# Mutations in an antibody Fv directed at ribosomal protein uS8

The target was bacterial uS8, an RNA-binding protein of the small ribosomal subunit. The site comprised a patch of β-strands that included the C-terminus, the neighbouring loops and a few helical residues.

Target sequence: MSMTDPLGDMLTRIRNGQRARKSSVAAPASRFRKSVLDVLVREGYIRGYEEVEVRKGVSELKIELKYHEGEPVISQIARVSTPGRRVYSGAKALPRVYNGLGISILSTPRGVMSDFEARQANVGGEVLCKVF

Starting Fv: VH: EVQLVESGGGLVQPGRSLRLSCAASGFTSEFDTYNWVRQAPGKGLEWVSGILPIFGFISYADSVQGRFTISRDNGKNSLYLQMNSLRAEDTALYFCAKEDDNIDDDEDRYVWGQGTMVTVSS VL: QSELTQPRSVSGSPGQSVTISCTGSSSNIGRRVAVHWYQQHPGKAPKLLISGDDDRPSGVPDRFSGSKSGNTASLTISGLQAEDEADYYCQSVNDKRKGIVFGTGTDVTVL

A model of the two together, with the target as the first chain:
């Protein structure tokens, strides 16, 4: 497990937690990771999250996983752009996952958002991850 | 430009096996999506199987589940369809299709091969 | 099973507008799920005509337009021309997230 990609680490914890049918997982807190979780909440992939101080000056995100009829709502989640290999998309080539059944999450000049939101805002950006 | 070329079709007897290949020329990515789509003579398009390599996700149409296997060779830019226990209703032109994940607005976003014909007949 | 239902055939005279419907369920023709349209001439591979409900790839004439409302996607050909005589398929995802699905297909005839 590498700490050179903190977002990738959080996504791996979410993926593993869903596979293990856990109610929640923990990840180190940051504004950027919270921005990604905000998209997952808005898109209905997780129930929510809360920032919990676990010791003085150190916070974690408690991420509440979501299930539908006993099955994980997040079936697949994959990191796309990494520190070693950045991936970008223009506003006119925003990727879709399974015709929009899943999402891409992008970092854009207007904030972190889904491909659906980025398309409506006519912005492109760095493709952070894909969720299905 | 990306081109897809299918091969491996032919005439086979029911119950036999056949392996289709789809060679991609040009740039491909682990983020692309690949599908096999078939069309029986005079009929519509029917999705057969797909692979989303970034997720390691594979899916099959109910009509071929358990009989067909999709696979990909990353090193050779090739997609395969292993077809076992073939039946007369599997007779069709088989297309390989690729959806480019991250290409700006151009004609290569969705690429189809010309198809390879599979005929299952006694 | 997931199905996308299209009319079997549609016809029009040159210069008229025709509309092809593609009706599915909320899970495969919803607000978030994109519908693609393909044109197929006899003996040819399908060609992408409309992506993402309403986006025309470069090289596709602007007389082709796509739209979606409720559980129905629509392809409209305004100013019908003889070369538009072909089969047309919508495409989305199947129910239960098992893969993609094509519509039943529509034969467009130019009178």
């Amino acid at each position: 497990m590498s700490m050179t990609d903190p977002l990738g680490d959080m996504l791996t914890r979410i993926r593993n937690g869903q596979r293990a049918r856990k109610s929640s997982v923990a990840a180190p807190a940051s504004r950027f990771r919270k921005s990604v979780l905000d998209v997952l909440v808005r898109e209905g992939y997780i129930r929510g999250y809360e920032e919990v101080e676990v010791r003085k000056g150190v916070s974690e995100l408690k991420i509440e996983l979501k299930y539908h009829e006993g099955e994980p709502v997040i079936s697949q989640i994959a990191r796309v752009s990494t520190p070693g290999r950045r991936v970008y998309s223009g506003a006119k080539a925003l990727p879709r996952v399974y015709n929009g059944l899943g999402i891409s999450i992008l970092s854009t000049p207007r904030g972190v958002m889904s491909d659906f939101e980025a398309r409506q805002a006519n912005v492109g950006g760095e493709v952070l991850c894909k969720v299905f | 430009e990306v081109q897809l070329v299918e091969s491996g079709g032919g005439l086979v007897q029911p119950g036999r096996s056949l392996r289709l290949s789809c060679a991609a020329s040009g740039f491909t990515s682990e983020f692309d999506t690949y599908n096999w789509v078939r069309q029986a003579p005079g009929k519509g398009l029917e999705w057969v199987s797909g692979i989303l390599p970034i997720f390691g996700f594979i899916s099959y149409a109910d009509s071929v589940q358990g009989r067909f296997t999709i696979s990909r060779d990353n090193g050779k830019n090739s997609l395969y369809l292993q077809m076992n226990s073939l039946r007369a209703e599997d007779t069709a032109l088989y297309f390989c299709a690729k959806e480019d994940d991250n290409i700006d607005d151009d004609e290569d976003r969705y690429v189809w091969g010309q198809g390879t014909m599979v005929t299952v007949s006694s | 099973q997931s199905e996308l239902t299209q009319p079997r055939s549609v016809s029009g005279s040159p210069g008229q507008s025709v509309t092809i419907s593609c009706t599915g369920s909320s899970s495969n023709i919803g607000r978030r799920v994109a519908v693609h349209w393909y044109q197929q001439h006899p003996g040819k591979a399908p060609k992408l005509l409309i992506s993402g409900d309403d986006d025309r790839p470069s090289g596709v004439p602007d007389r082709f337009s796509g739209s979606k409302s409720g559980n129905t996607a629509s392809l409209t050909i305004s100013g019908l021309q003889a070369e538009d005589e072909a089969d047309y398929y919508c495409q989305s995802v199947n129910d239960k997230r098992k893969g993609i699905v094509f519509g039943t297909g529509t034969d467009v005839t130019v009178l």

Residues are numbered sequentially along each chain, and those without a VH or VL label belong to the target. All structures and shifts in binding came from computation, with no experimental check. Each step was compared with the parent, the best design up to that point.

## Step 1: VL V93I

VL V93I was predicted to weaken binding and was dropped. In CDR-L3, valine lay against target loop residues Y98, N99 and L101. Isoleucine kept the last two but lost Y98, although VH I103 gained a contact with A93. The loop may have had little room for an extra carbon.

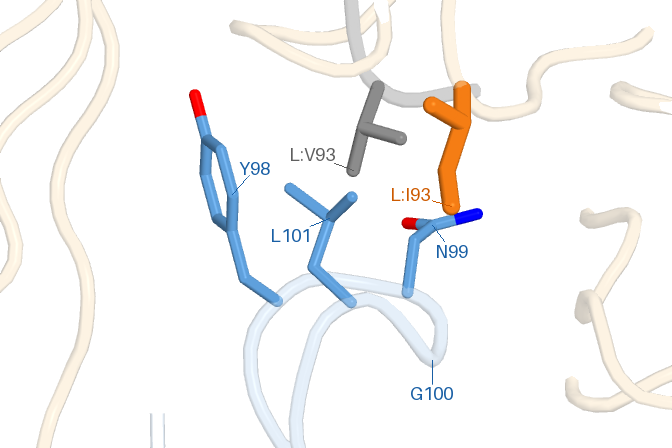
VL V93I, with the old side chain in gray, the new one in orange and target Y98, N99, G100 and L101 in blue. Here and below, any dashes link polar atoms that lie close in one sampled model; the text goes by what most predictions agree on, which may be fewer bonds.

## Step 2: VH F57L

Predicted binding also weakened with VH F57L, leaving the parent unchanged. This CDR-H2 phenylalanine touched Y98 and F132, whereas leucine touched Q76 and F132. Packing of VH L52 against Y98 and VL A34 against N99 disappeared, while VH F31 reached K130. A flat ring probably suited the aromatic neighbourhood better than a branched chain.

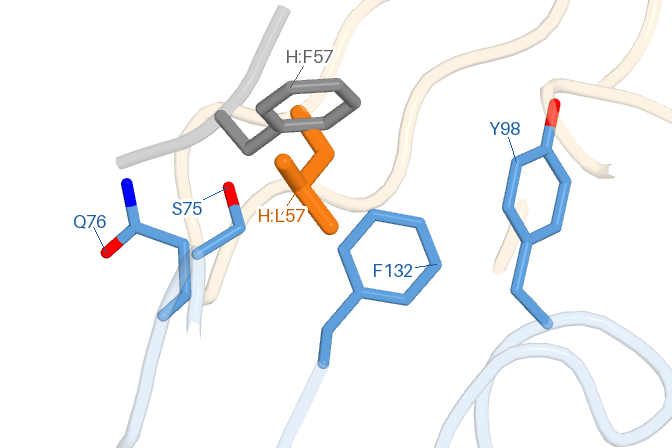
VH F57L beside target S75, Q76, Y98 and F132.

## Step 3: VL V93Q

VL V93Q was predicted to weaken binding greatly and was discarded. The complex could not be modelled reliably, so the new contacts were unknown. A longer, polar side chain plausibly fitted poorly where valine had met Y98, N99 and L101.

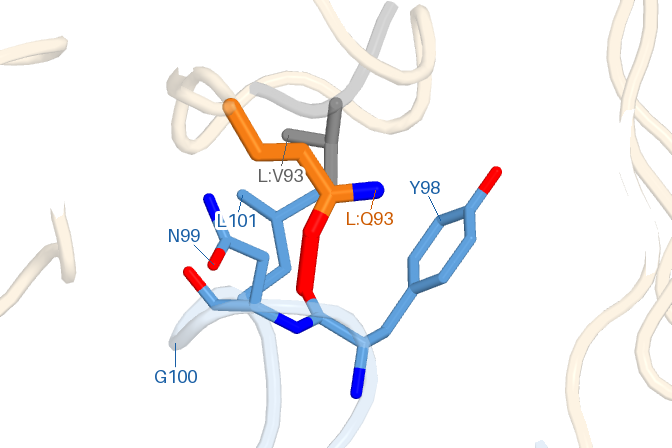
VL V93Q with the target loop from Y98 to L101.

## Step 4: VH S59L + VL S92R

Much weaker binding was predicted for VH S59L + VL S92R, and neither was kept. In the parent, VH S59 in CDR-H2 hydrogen-bonded to Y98, and VL S92 in CDR-L3 grazed N99. The variant gave no dependable structure. Leucine lacks the bonding hydroxyl and arginine adds bulk and charge, but this step could not separate their effects.

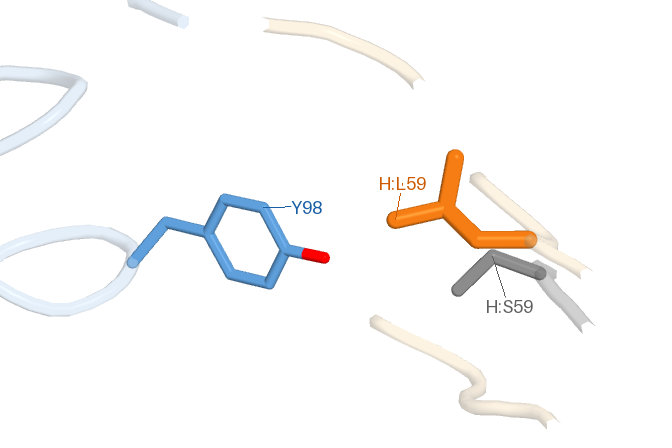
VH S59L next to target Y98.

## Step 5: VH I54L

VH I54L was predicted to strengthen binding and entered the parent. Isoleucine at this CDR-H2 position only brushed A78 and R79, while leucine packed against A78 and K130. Moving the branch point outward apparently let a side chain of equal size settle onto the strands.

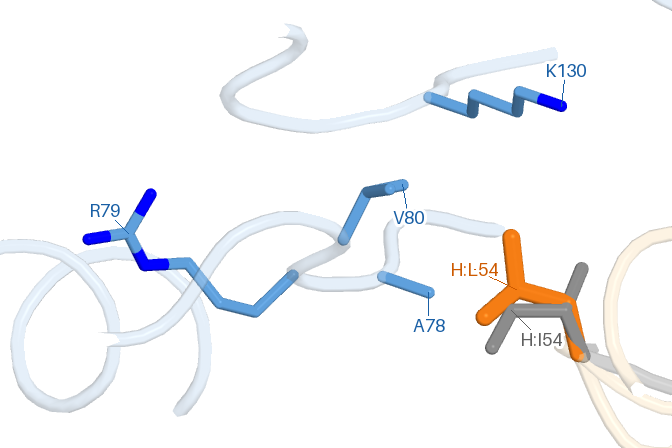
VH I54L among target A78, R79, V80 and K130.

## Step 6: VH F55K

VH F55K sharply weakened predicted binding and was rejected. The CDR-H2 phenylalanine had covered Q76, I77, A78, V97, K130 and F132, and the variant could not be placed with confidence. Lysine probably failed to replace this broad nonpolar contact while bringing a like charge near K130.

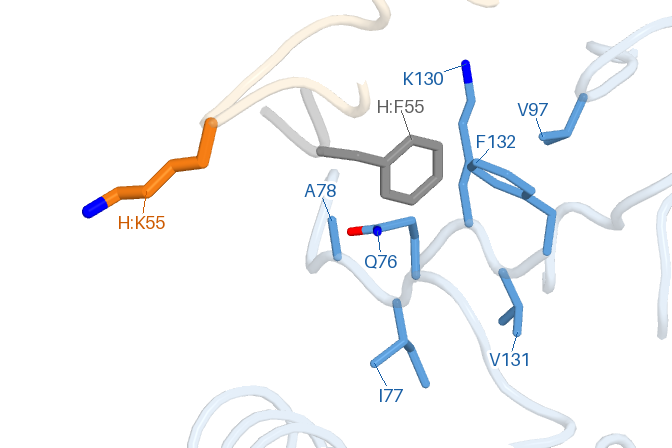
VH F55K laid onto the parent's pose, with target residues including Q76, I77, A78, K130 and F132.

## Step 7: VH F57Y + VL V33I

Together, VH F57Y + VL V33I were predicted to strengthen binding, and both were carried forward. VH residue 57 contacted Q76 and F132 in both the current parent and the variant. VL residue 33, in CDR-L1, stayed at the fringe of N99 and L101. The contacts did not explain the gain, and neither mutation could be credited alone.

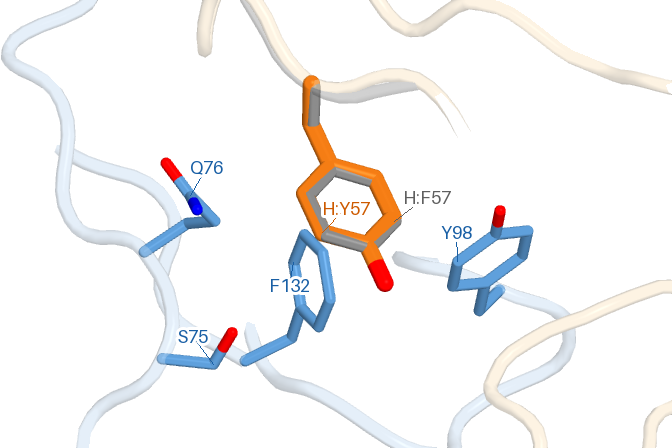
VH F57Y near target S75, Q76, Y98 and F132.

## Step 8: VL A34Q + VL K98F

VL A34Q + VL K98F was predicted to weaken binding severely and was set aside. VL A34 in CDR-L1 had nestled against R96 and N99, with backbone hydrogen bonds to N99, while VL K98 in CDR-L3 made a backbone hydrogen bond to target Y98. No trustworthy model emerged. Glutamine may have crowded the close backbone approach, though the phenylalanine could also have been responsible.

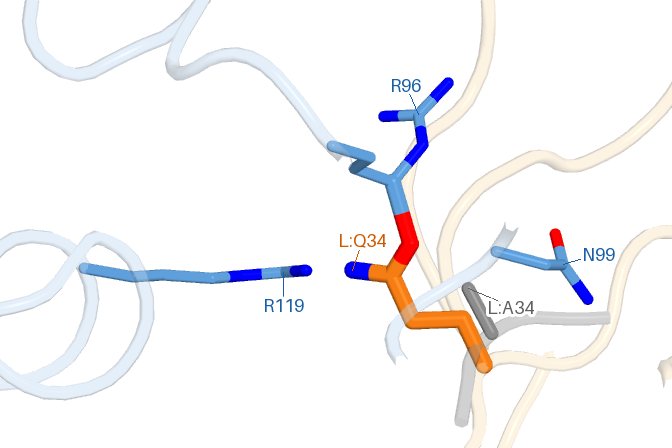
VL A34Q with target R96, N99 and R119.

## Step 9: VL R32K + VL K98I

Predicted binding fell steeply with VL R32K + VL K98I, so the parent stood. In CDR-L1, lysine preserved the arginine's salt bridge to E43 and its contact with F116. VL I98 exchanged the backbone hydrogen bond to target Y98 for packing against Y98 and F132. VH Y57 also gained Y98, and VL I33 gained L101. The lost hydrogen bond or the missing guanidinium group may have mattered, but the contacts offered no clear reason for so large a loss.

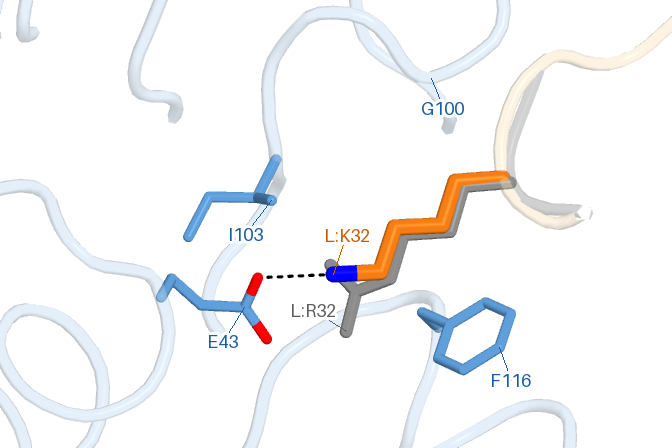
VL R32K with target E43, G100, I103 and F116.

## Step 10: VL S92R

On its own, VL S92R was predicted to weaken binding greatly and was not retained. Serine had made only glancing contact with N99, yet arginine left the binding mode unresolved, suggesting little tolerance for bulk or charge there. This mutation could have accounted for step 4, so the effect of VH S59L remained unknown.

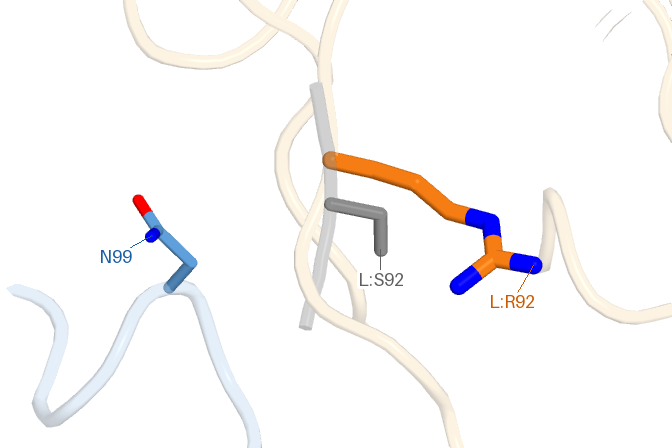
VL S92R beside target N99.

## Step 11: VH Y57K

VH Y57K gave far weaker predicted binding and was abandoned. Lysine touched Y98 in place of Q76 and F132. Hydrogen bonds from VH S59 to Y98 and VL Q91 to N99 vanished, as did the contact of VH F31 with V87. New links from VL I33 to L101 and VL H36 to N99 evidently did not compensate. As in step 2, the result suggested a preference for an aromatic ring beside F132.

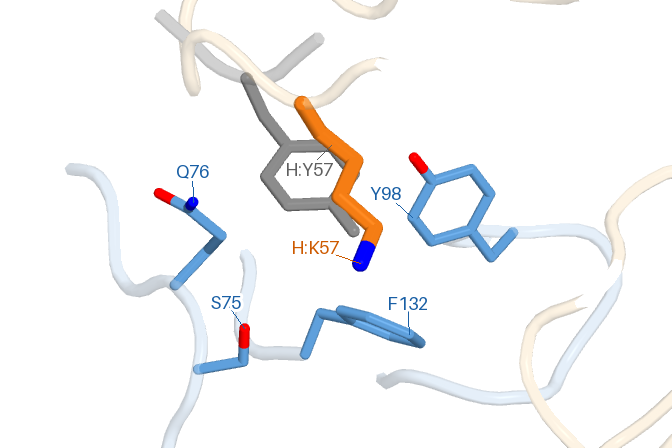
VH Y57K alongside target S75, Q76, Y98 and F132.

## Step 12: VH I103M + VL R32F

VH I103M + VL R32F was predicted to weaken binding markedly, and both were dropped. In CDR-H3, isoleucine had skimmed A93, whereas methionine reached V87, S89, P95 and V127. VL F32 still lay against F116 but could not form the salt bridge to E43, and VL R31 lost its F116 contact. The broken charge pair was a plausible cause, although methionine could not be ruled out.

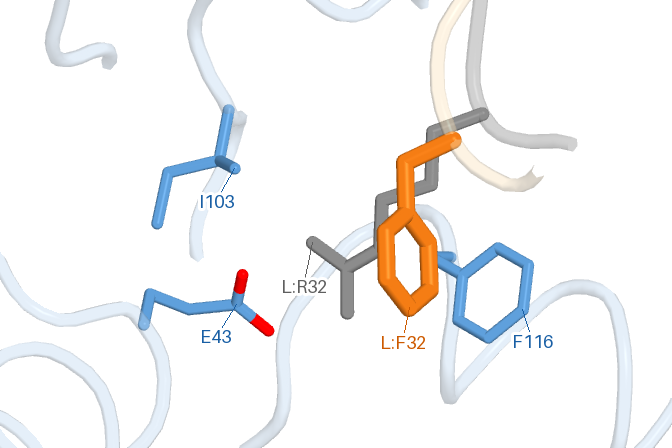
VL R32F near target E43, I103 and F116.

## Step 13: VH F55R + VL V93K

A large weakening was predicted for VH F55R + VL V93K, which was discarded. The parent's phenylalanine covered the strand patch and its valine met Y98, N99 and L101, but the variant had no reliable placement. Positive charges at two nonpolar contacts were probably unfavourable, in keeping with steps 3 and 6.

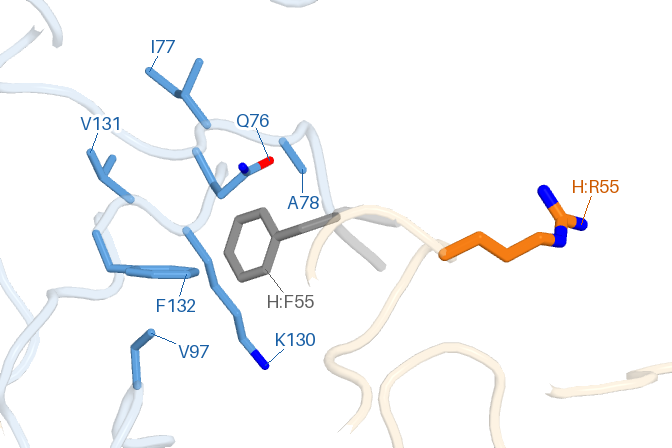
VH F55R superimposed on the parent's pose, with target residues including Q76, A78, V97, K130 and F132.

## Step 14: VH F31L + VH I103G

VH F31L + VH I103G was predicted to strengthen binding, and both were adopted. In CDR-H1, leucine kept the contact with V80 and gave up V87. Glycine replaced the isoleucine's marginal touch on A93 with a hydrogen bond between the two backbones. Removing the side chain may have let CDR-H3 approach more closely, but neither mutation was tested alone.

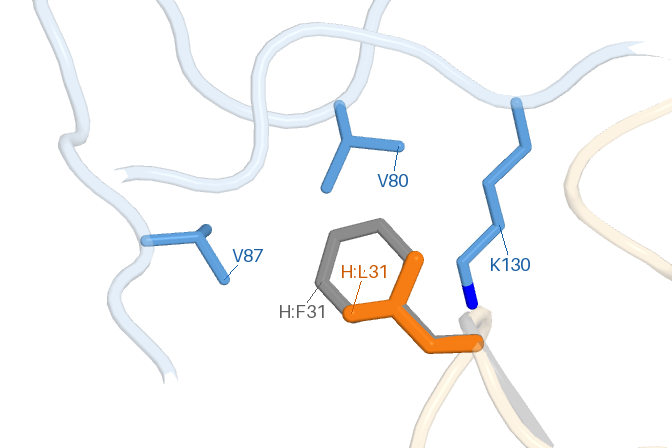
VH F31L with target V80, V87 and K130.

## Final design and preferences of the site

The best design carried VH F31L + I54L + F57Y + I103G and VL V33I. It was predicted to bind far more strongly than the starting Fv, with a confidently modelled interface.

Final Fv: VH: EVQLVESGGGLVQPGRSLRLSCAASGFTSELDTYNWVRQAPGKGLEWVSGILPLFGYISYADSVQGRFTISRDNGKNSLYLQMNSLRAEDTALYFCAKEDDNGDDDEDRYVWGQGTMVTVSS VL: QSELTQPRSVSGSPGQSVTISCTGSSSNIGRRIAVHWYQQHPGKAPKLLISGDDDRPSGVPDRFSGSKSGNTASLTISGLQAEDEADYYCQSVNDKRKGIVFGTGTDVTVL

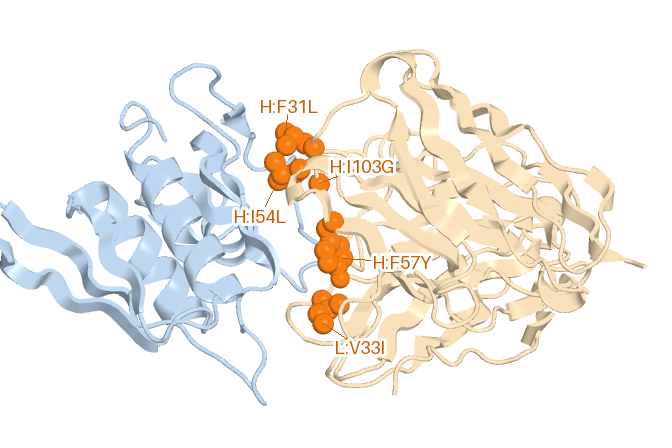
The final complex, with uS8 in pale blue, the Fv in pale orange and side chains that differ from the start as orange spheres.

Over the strands, the predictions favoured a largely hydrophobic CDR-H2: leucine at VH 54 against A78 and K130, phenylalanine at VH 55 across the patch, and an aromatic ring at VH 57 beside F132. Along the target loop, they favoured compact residues, namely VL S92 and VL V93 and, on evidence from paired mutations only, VL A34 and VH G103 with their backbone hydrogen bonds. Salt bridges from VL R32 to E43 and VH D101 to K130 completed the interface, although the first was probed only in paired mutations and the second never.

The predictions disfavoured positive charge in place of the CDR-H2 rings, larger side chains at VL 92 and VL 93, and both pairs that replaced VL R32. Additional contacts alone did not ensure stronger predicted binding.